Designing a minibinder for a sea urchin MAD2L1-binding protein

The starting design is a helical minibinder of 81 residues, set against MAD2L1-binding protein from Euechinoidea, or possibly one domain of it. All structures here are computed, and every verdict on binding is a prediction drawn from a modelled interface, not a measurement.

Target sequence: MATKGDTGSTCNISLNGFVTQTIKSRIVTEILKYLLYHREQIPLPFDQLYFQYERPEVQSNDNKHTLFKKRMTQLLKESQDLFVNIDSLFQDTDVSHIIVLLGSTVISPKEVYHIRFLNNEQTAQTLSVKHCVRSVARSLITSSPLGDSPLPPLTNMVITAHAPRSCNPTWFKPKANFKVPKMGRHCNIDISCGMMHSRVSSEEHIWMQTPSGIKGLKDTVSPKAASDLWCS

Starting design: PDLLAFLLSPEMRERLIPPSPYLRALFEGDDDDDDDFVFDYSSLSEEERRAFVRLFRRELRFYLGDDSGIREAYREFLRRQ

Predicted complex (target, then binder):
């Protein structure tokens, strides 16, 4: 037996400066947007797709892509709810570990992404949101830790967070029996940065999960159909 | 190298209405809203160049339909020489 099923890869991202909880949540949501695009769950980068479809004054009555539009609208709404609630979670507590599960089920994911913020020796420099987001994006694009892997089939994206029990989530659902899956291909995304009070809390941490998964668009997207919407 | 020259040509660049944030992230800084955005391809490492080609081709595929559209544009670029 030469190898395990875990081919594990690690993307190490060093931010040379101090990050706030707001920057941490922004980094997490930008990683999620990257994964949706990189794993071809959406045909355009998320923000371009959102601009195209969520403008209230632009409502297409074109019938030729009704199923695509319906799935697109649902994905964008669910993703936005997720991003807002990740932001709230980081504002309320010190999240120790985010796991992104891509696959048909949470029990048997195909891909598992681990996002951790690791305290490094603090510098005096405070970093901007734009700098951090761009640095993370550049590192992920360049290292592409699963870039040579086969594309997953139609998947759901489910997120779990490990955070102190004292947080009182209303949107995330506590998952007392959650165990990190060992199956699937695992990728670690480790972000080294300076943190304000970044001493590991002695408080017990629990796992909590998004109430539903975000279903990708891969099996319903035609490049021609998506191109028509973009050009019109 | 010919494929790369094609992908960096003004014709291909103009077909991307805005460059994506991922393409922009490979080249630089916070102030890149200039209409004359220029890729400094020579500053990229080998791995970054491969990432650039993959991302740019994927975005062009979306605009041009499938790879056959990109291939036809490439043939036309070569004819112009």
């Amino acid at each position: 037996m030469a190898t395990k099923g875990d081919t594990g890869s690690t993307c190490n991202i060093s931010l040379n400066g101090f990050v706030t909880q707001t920057i941490k949540s922004r980094i997490v949501t930008e990683i999620l947007k990257y994964l949706l695009y990189h794993r071809e769950q959406i045909p355009l980068p998320f923000d371009q797709l959102y601009f195209q479809y969520e403008r209230p004054e632009v409502q297409s009555n074109d019938n030729k892509h009704t199923l695509f539009k319906k799935r697109m609208t649902q994905l964008l709404k669910e993703s936005q709810d997720l991003f807002v609630n990740i932001d709230s979670l980081f504002q309320d507590t010190d999240v120790s570990h985010i796991i992104v599960l891509l696959g048909s089920t949470v029990i048997s994911p195909k891909e598992v992404y681990h996002i951790r913020f690791l305290n490094n020796e603090q510098t005096a420099q405070t970093l901007s949101v734009k700098h951090c987001v761009r640095s993370v994006a550049r590192s992920l694009i360049t290292s592409s830790p699963l870039g040579d892997s086969p594309l997953p089939p139609l998947t759901n994206m489910v997120i779990t967070a490990h955070a102190p029990r004292s947080c009182n989530p209303t949107w995330f659902k506590p998952k007392a029996n959650f165990k990190v899956p060992k199956m699937g291909r695992h990728c670690n995304i480790d972000i080294s940065c300076g943190m304000m009070h970044s001493r590991v809390s002695s408080e017990e941490h629990i796992w909590m999960q998004t109430p539903s998964g975000i279903k990708g668009l891969k099996d319903t997207v035609s490049p021609k159909a998506a191109s028509d919407l973009w050009c019109s | 190298p010919d494929l790369l020259a094609f992908l960096l040509s003004p014709e291909m660049r103009e077909r991307l209405i805005p460059p994506s944030p991922y393409l922009r992230a490979l080249f630089e800084g916070d102030d890149d809203d200039d209409d004359d955005f220029v890729f400094d391809y020579s500053s990229l490492s080998e791995e970054e160049r491969r990432a650039f080609v993959r991302l740019f081709r994927r975005e062009l595929r979306f605009y041009l339909g499938d790879d056959s559209g990109i291939r036809e544009a490439y043939r036309e670029f070569l004819r112009r020489q």

From the binder's third helix, Y22 rests on target Y34, Y37, P45 and I141, while A25 and L26 make backbone hydrogen bonds to target R138. From its fourth helix, A51 and L55 cover target I141, E48 and R58 form salt bridges with target R138 and E40 respectively, and F62 packs against target P43, L44 and W230. This design is the first template, the best so far, on which each candidate is built and against which it is judged.

1. What does P19H/A25D do? The candidate is a poorer predicted binder. In the template, binder P19 grazes target Q48 and A25 sits against target A137 and R138; the candidate has no reliable pose. Crowding a charge into alanine's snug site may be costly, even beside an arginine, but the two substitutions cannot be separated.

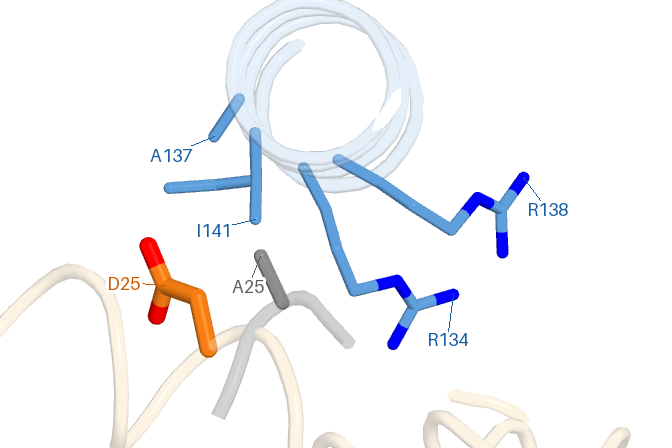
A25D near target R134, A137, R138 and I141, with the old side chain gray, the new one orange and target residues blue. Only one of the repeated predictions is pictured each time, with dashes for its possible hydrogen bonds; a bond that most other predictions lack is treated as absent in the text.

2. How does I17T/L26W/D32K/Y63M fare? It is expected to be a weaker binder, and cannot be placed with confidence. Binder I17 and D32 have no lasting target contacts to lose, whereas L26 packs on target I141 and Y63 makes a backbone hydrogen bond to target S227. Tryptophan may be too bulky at 26, though any of the four could contribute.

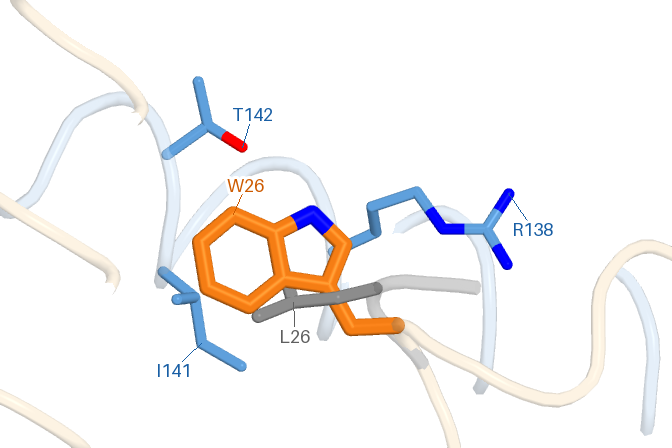
L26W beside target R138, I141 and T142.

3. What follows from P21I? The substitution is predicted to be tolerated, with no real change. The proline has no steady contact, and the isoleucine only brushes target E30. The pose shifts, bringing binder S20 onto target P45 and Y22 onto target A137, but without net benefit, so the template stays.

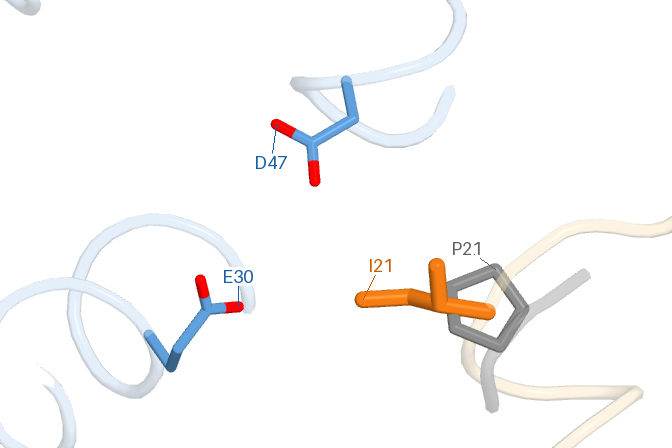
P21I with target E30 and D47.

4. And S20K/A25E/L55D/Y63L? This set is predicted to be damaging, and no dependable pose emerges. Binder S20 only skims target P45 and Q48, but A25 and L55 both pack against the target, the latter on I141. Carboxylates are costly to strip of water, so placing them at these sites is a plausible cause, although neither is tested alone.

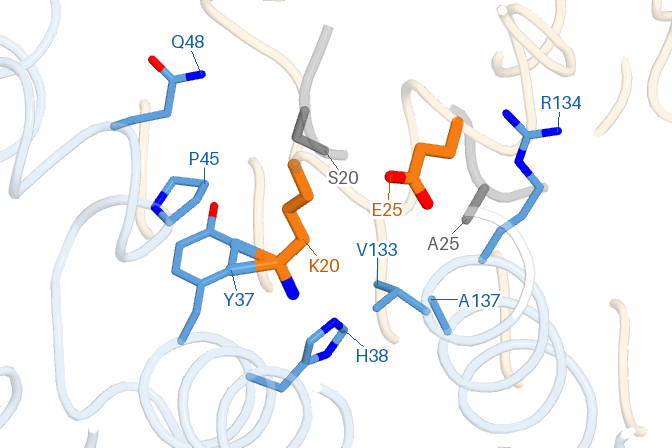
A25E and S20K with target Y37, P45, Q48, R134 and A137.

5. What happens with A25I? The result is expected to be a stronger binder and becomes the template. Where alanine packs on target A137 and R138, isoleucine packs on R134 and R138, and its backbone hydrogen bond moves from R138 to R134. The pose shifts: binder P18 and P21 reach target Q48, while L26 loses its bond to target R138. An arginine's stem is largely hydrocarbon, which may explain why isoleucine suits a site where both acidic candidates fare poorly.

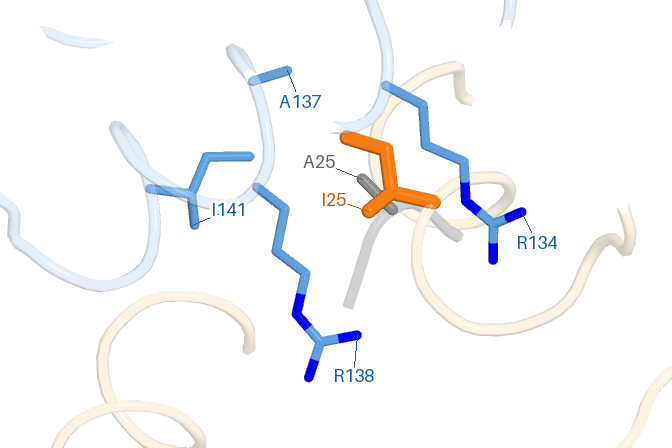
A25I among target R134, A137, R138 and I141.

6. Does R71Y make a difference? It gives a poorer predicted binder. The arginine lightly touches target L229, and the tyrosine finds no steady partner. In the shifted pose, binder I25 leaves target R134 and P18 leaves target Q48 and F51, although I25 and L26 regain backbone bonds to target R138. The cost may lie in this rearrangement.

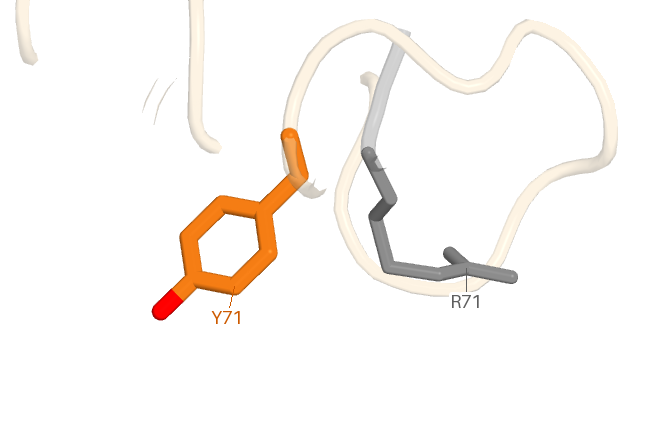
R71Y, with the old binder laid onto the new pose and no target residue near enough to draw.

7. What about G65D? On its own, it is predicted to be damaging. The glycine just reaches target S222 and A226, while the aspartate holds no lasting contact. The pose moves again, taking binder P18 and P21 off target Q48, and new hydrogen bonds to target R138 and I141 apparently do not compensate.

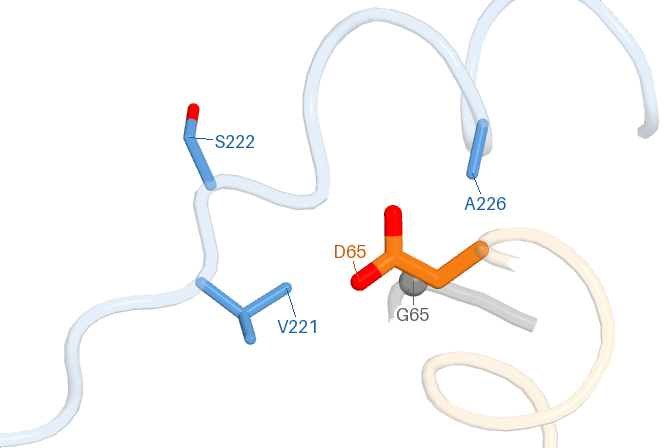
G65D near target V221, S222 and A226.

8. Where does L55Y/E59D/R71V lead? To a candidate expected to be a weaker binder. Tyrosine at 55 keeps leucine's packing on target Y37 and I141, adds Y34 and H38, and hydrogen-bonds to H38. The shorter acid at 59 bonds to target Y37 but gives up P45 and Q48, and V71, like the arginine, grazes target L229. The pose shifts and binder I25 slips off target R134, so a richer set of contacts at one position need not improve the whole.

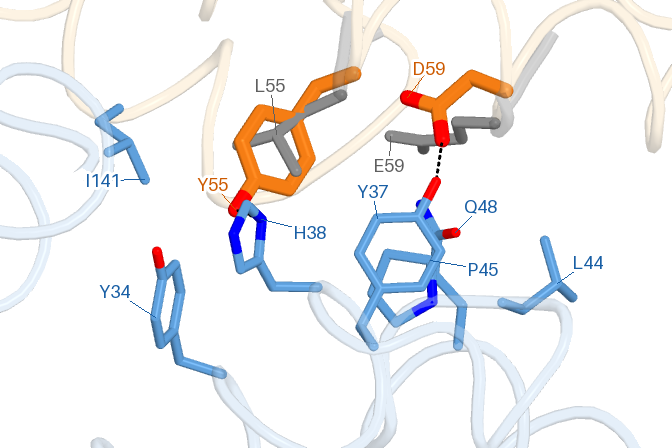
L55Y and E59D with target Y34, Y37, H38, P45, Q48 and I141.

9. How does L55I/E59Q/G65D compare? It is a better predicted binder, and all three substitutions enter the template. I55 keeps target I141 but lets go of Y37, Q59 trades the glutamate's hydrogen bonds for glancing contacts, and D65 now packs on target V221 and S222. Elsewhere, binder Y22 bonds to the backbone of target Y34 and I25 to target R138. Since G65D alone is unfavorable, the gain presumably comes from its companions or from the combination.

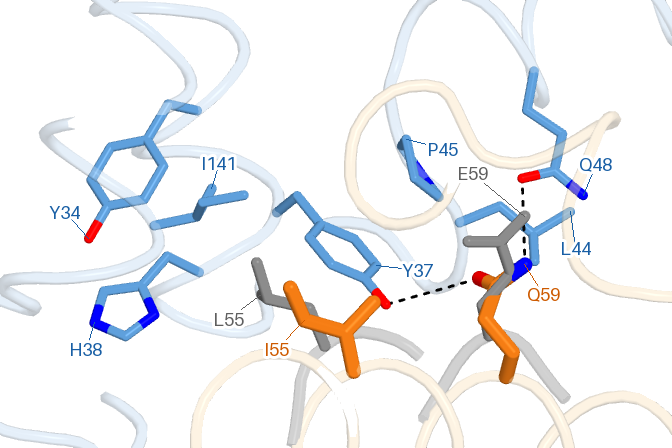
E59Q and L55I with target Y37, L44, P45, Q48 and I141.

10. What comes of D30E/E47V? The pair is predicted to be damaging. Valine at 47 packs on target T142, which the glutamate only skims, but E30 loses the aspartate's faint touch on target R134. Binder I25 and I55 also come away from target R134 and I141 respectively, and these losses may outweigh the new packing.

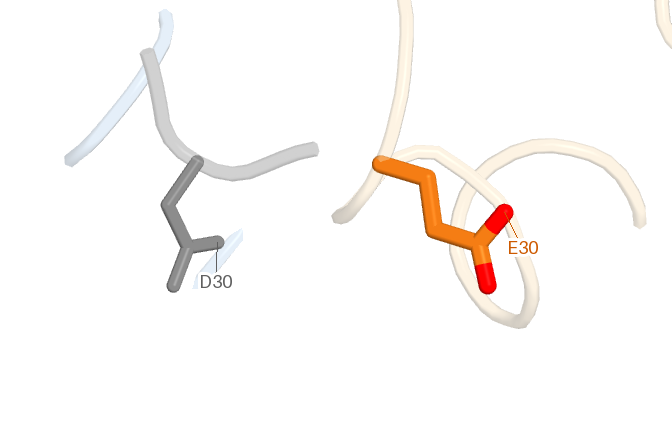
D30E, with the old binder laid onto the new pose and no target residue close enough to show.

11. What is the effect of D31W/D33W/R58V/R71S? The candidate is expected to be a much weaker binder. Neither tryptophan finds a steady partner, position 31 loses its backbone bond to target R134, and S71 drops target L229. V58 still packs on target Y37 and E40, but cannot make the arginine's hydrogen bonds to the backbone of target Y37 and I42. That loss is a likely contributor, amid several changes and a shifted pose.

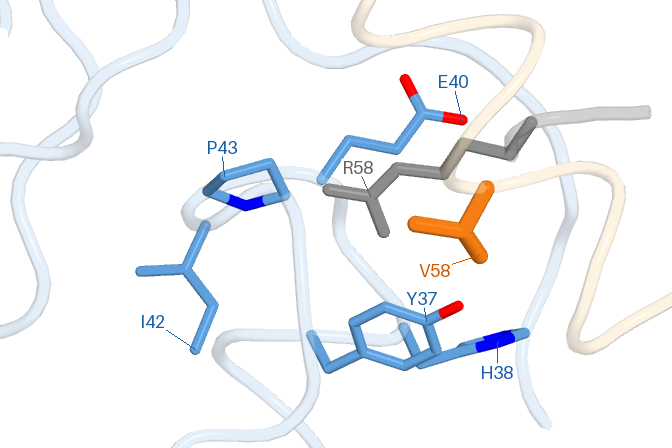
R58V facing target Y37, H38, E40, I42 and P43.

12. What does D30E do by itself? It yields a poorer predicted binder. The longer side chain exchanges a slight touch on target R134 for packing and a hydrogen bond with target H131. Binder Y63 loses its bond to target Q48, but P19 gains one, so the contacts do not readily explain the result.

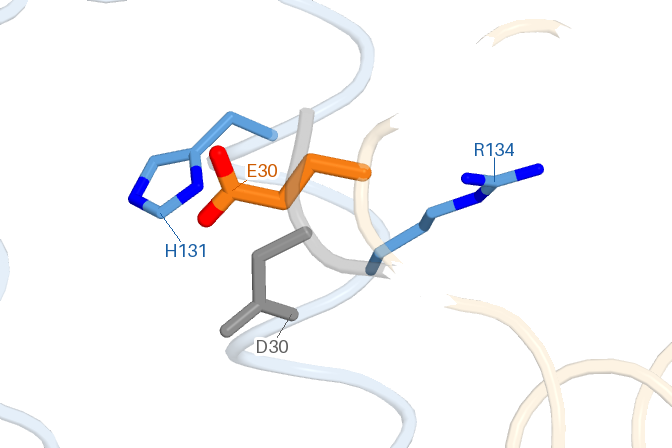
D30E beside target H131 and R134.

13. And D2L/L3P/D30E/R79E? Together they are predicted to be advantageous, and this becomes the template. L2 takes over the packing on target W230 that position 3 gives up, E30 makes a backbone bond to target R134, and position 79 stays out of contact. Binder I25 gains target I141 and I55 regains target Y37. This extra nonpolar packing may help, but no single substitution can claim the credit, least of all D30E.

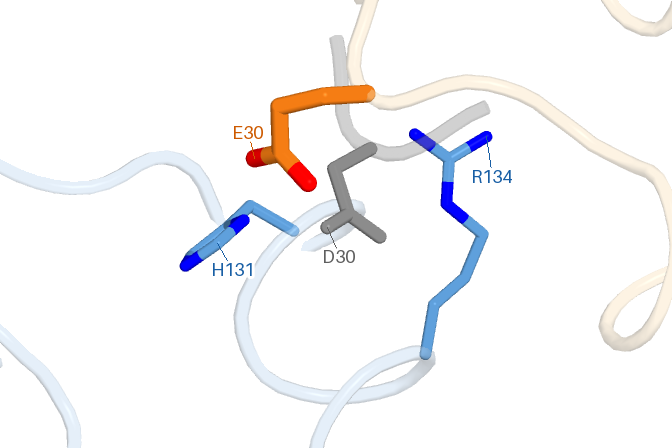
D30E with target H131 and R134.

14. How does P21M/R61E turn out? It is a far poorer predicted binder, with no trustworthy pose. In the template, binder P21 packs on target P45, and R61 lies against target V221 and W230. Because isoleucine at 21 is tolerated in the starting design, suspicion falls more on the charge reversal at 61, though this remains an inference.

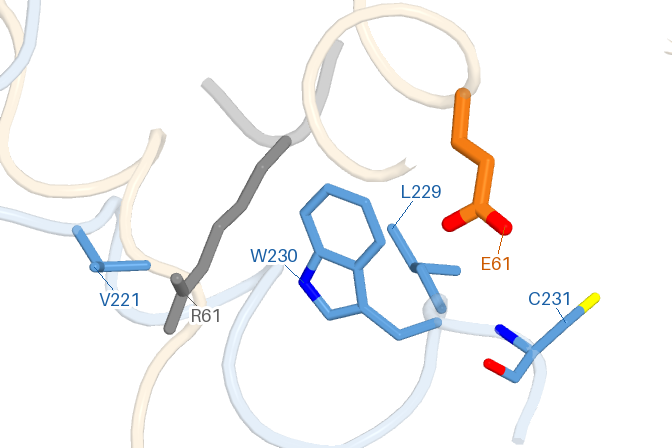
R61E, laid onto the earlier design's pose, near target V221, L229, W230 and C231.

15. What about L2F/E47G/R57K/R58F? The set is predicted to be severely damaging. F2 and K57 lose touch with target W230, while G47 still skims target T142. F58 preserves the packing on target Y37 and E40 but, like valine, forfeits the hydrogen bonds to the backbone of target Y37 and I42. Both candidates lacking R58 fall a long way, suggesting that packing cannot replace its polar tip, though each carries other changes.

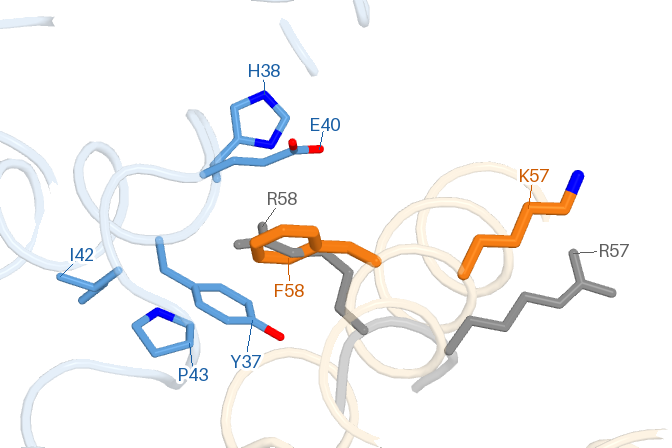
R58F and R57K with target Y37, H38, E40, I42 and P43.

16. What does F62Y change? Very little: it is predicted to be tolerated, and the template is kept. Either ring packs on target P43 and L44, and the added hydroxyl finds no partner. Binder R61 leaves target V221 and W230 without evident cost.

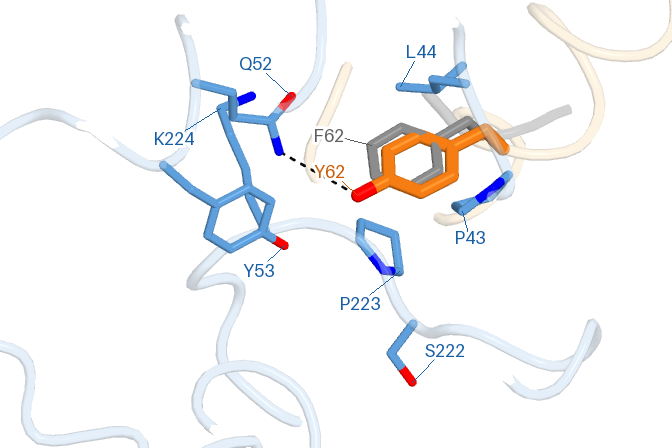
F62Y near target P43, L44, Q52 and Y53.

17. Where does E48D/D66G stand? It is expected to bind about as well as the template, which remains in place. D48 keeps the salt bridge to target R138 but no longer packs on T142, and G66 sheds a marginal contact with target S222. Binder R61 gains a salt bridge to target E40 while I25 loses target A137 and I141, changes that may roughly cancel.

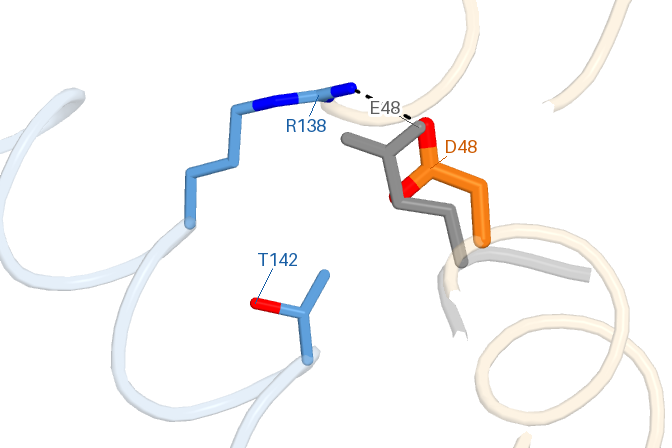
E48D beside target R138 and T142.

18. What results from S20N/E48D? The candidate is expected to be a stronger binder, and both substitutions are kept. Where serine only brushes target P45 and Q48, asparagine packs on P45 and hydrogen-bonds to target Y37. D48 again holds target R138 and releases T142, which binder E47 picks up. As E48D brings no gain alongside D66G, the asparagine's longer reach is the likelier source, although S20N is never tried alone.

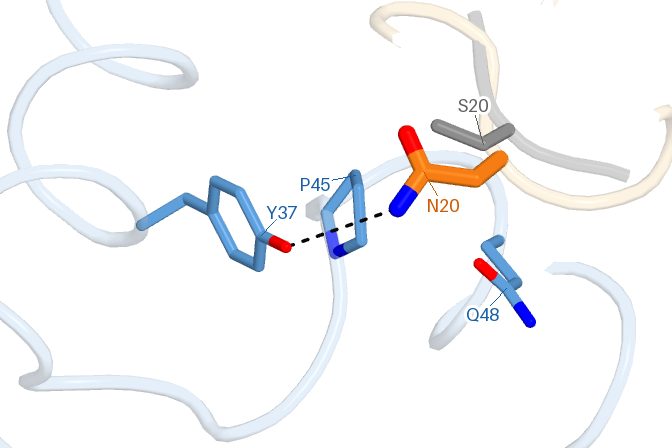
S20N with target Y37, P45 and Q48.

That candidate is the best overall, a far better predicted binder than the starting design, with a confidently modelled interface. It carries D2L/L3P/S20N/A25I/D30E/E48D/L55I/E59Q/G65D/R79E.

Final design: PLPLAFLLSPEMRERLIPPNPYLRILFEGEDDDDDDFVFDYSSLSEEDRRAFVRIFRRQLRFYLDDDSGIREAYREFLERQ

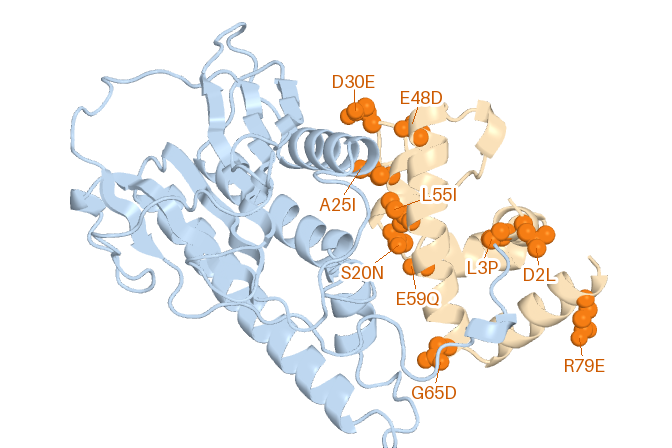
The whole final complex, with the target pale blue, the binder pale orange and side chains that differ from the start as orange spheres.

What, then, does this target want? The predictions favor nonpolar cover for the surface around target Y34, Y37, P45 and I141, supplied by binder Y22, A51 and I55, with N20 adding a hydrogen bond at its edge. They favor isoleucine at binder 25, against target R134 and R138, the one gain traced to a single substitution. Binder 62 accepts either phenylalanine or tyrosine over target P43 and L44, and binder L60, L64, R71, Y74 and L78 cover the region of target L229 and W230.

Around this packing, the modelled interface favors complementary charge: an acid of either length at binder 48 for target R138, and arginines at binder 58 and 61 for target E40, with R58 also bonding to the backbone of target Y37 and I42. The predictions argue against acids at binder 25, 55 and 61, nonpolar replacements for R58, and bulky rings at 26 and 55, though all these warnings come from combined substitutions. They also disfavor R71Y, and both G65D and D30E when made alone, so a substitution is best judged with its companions and by its effect on the whole pose.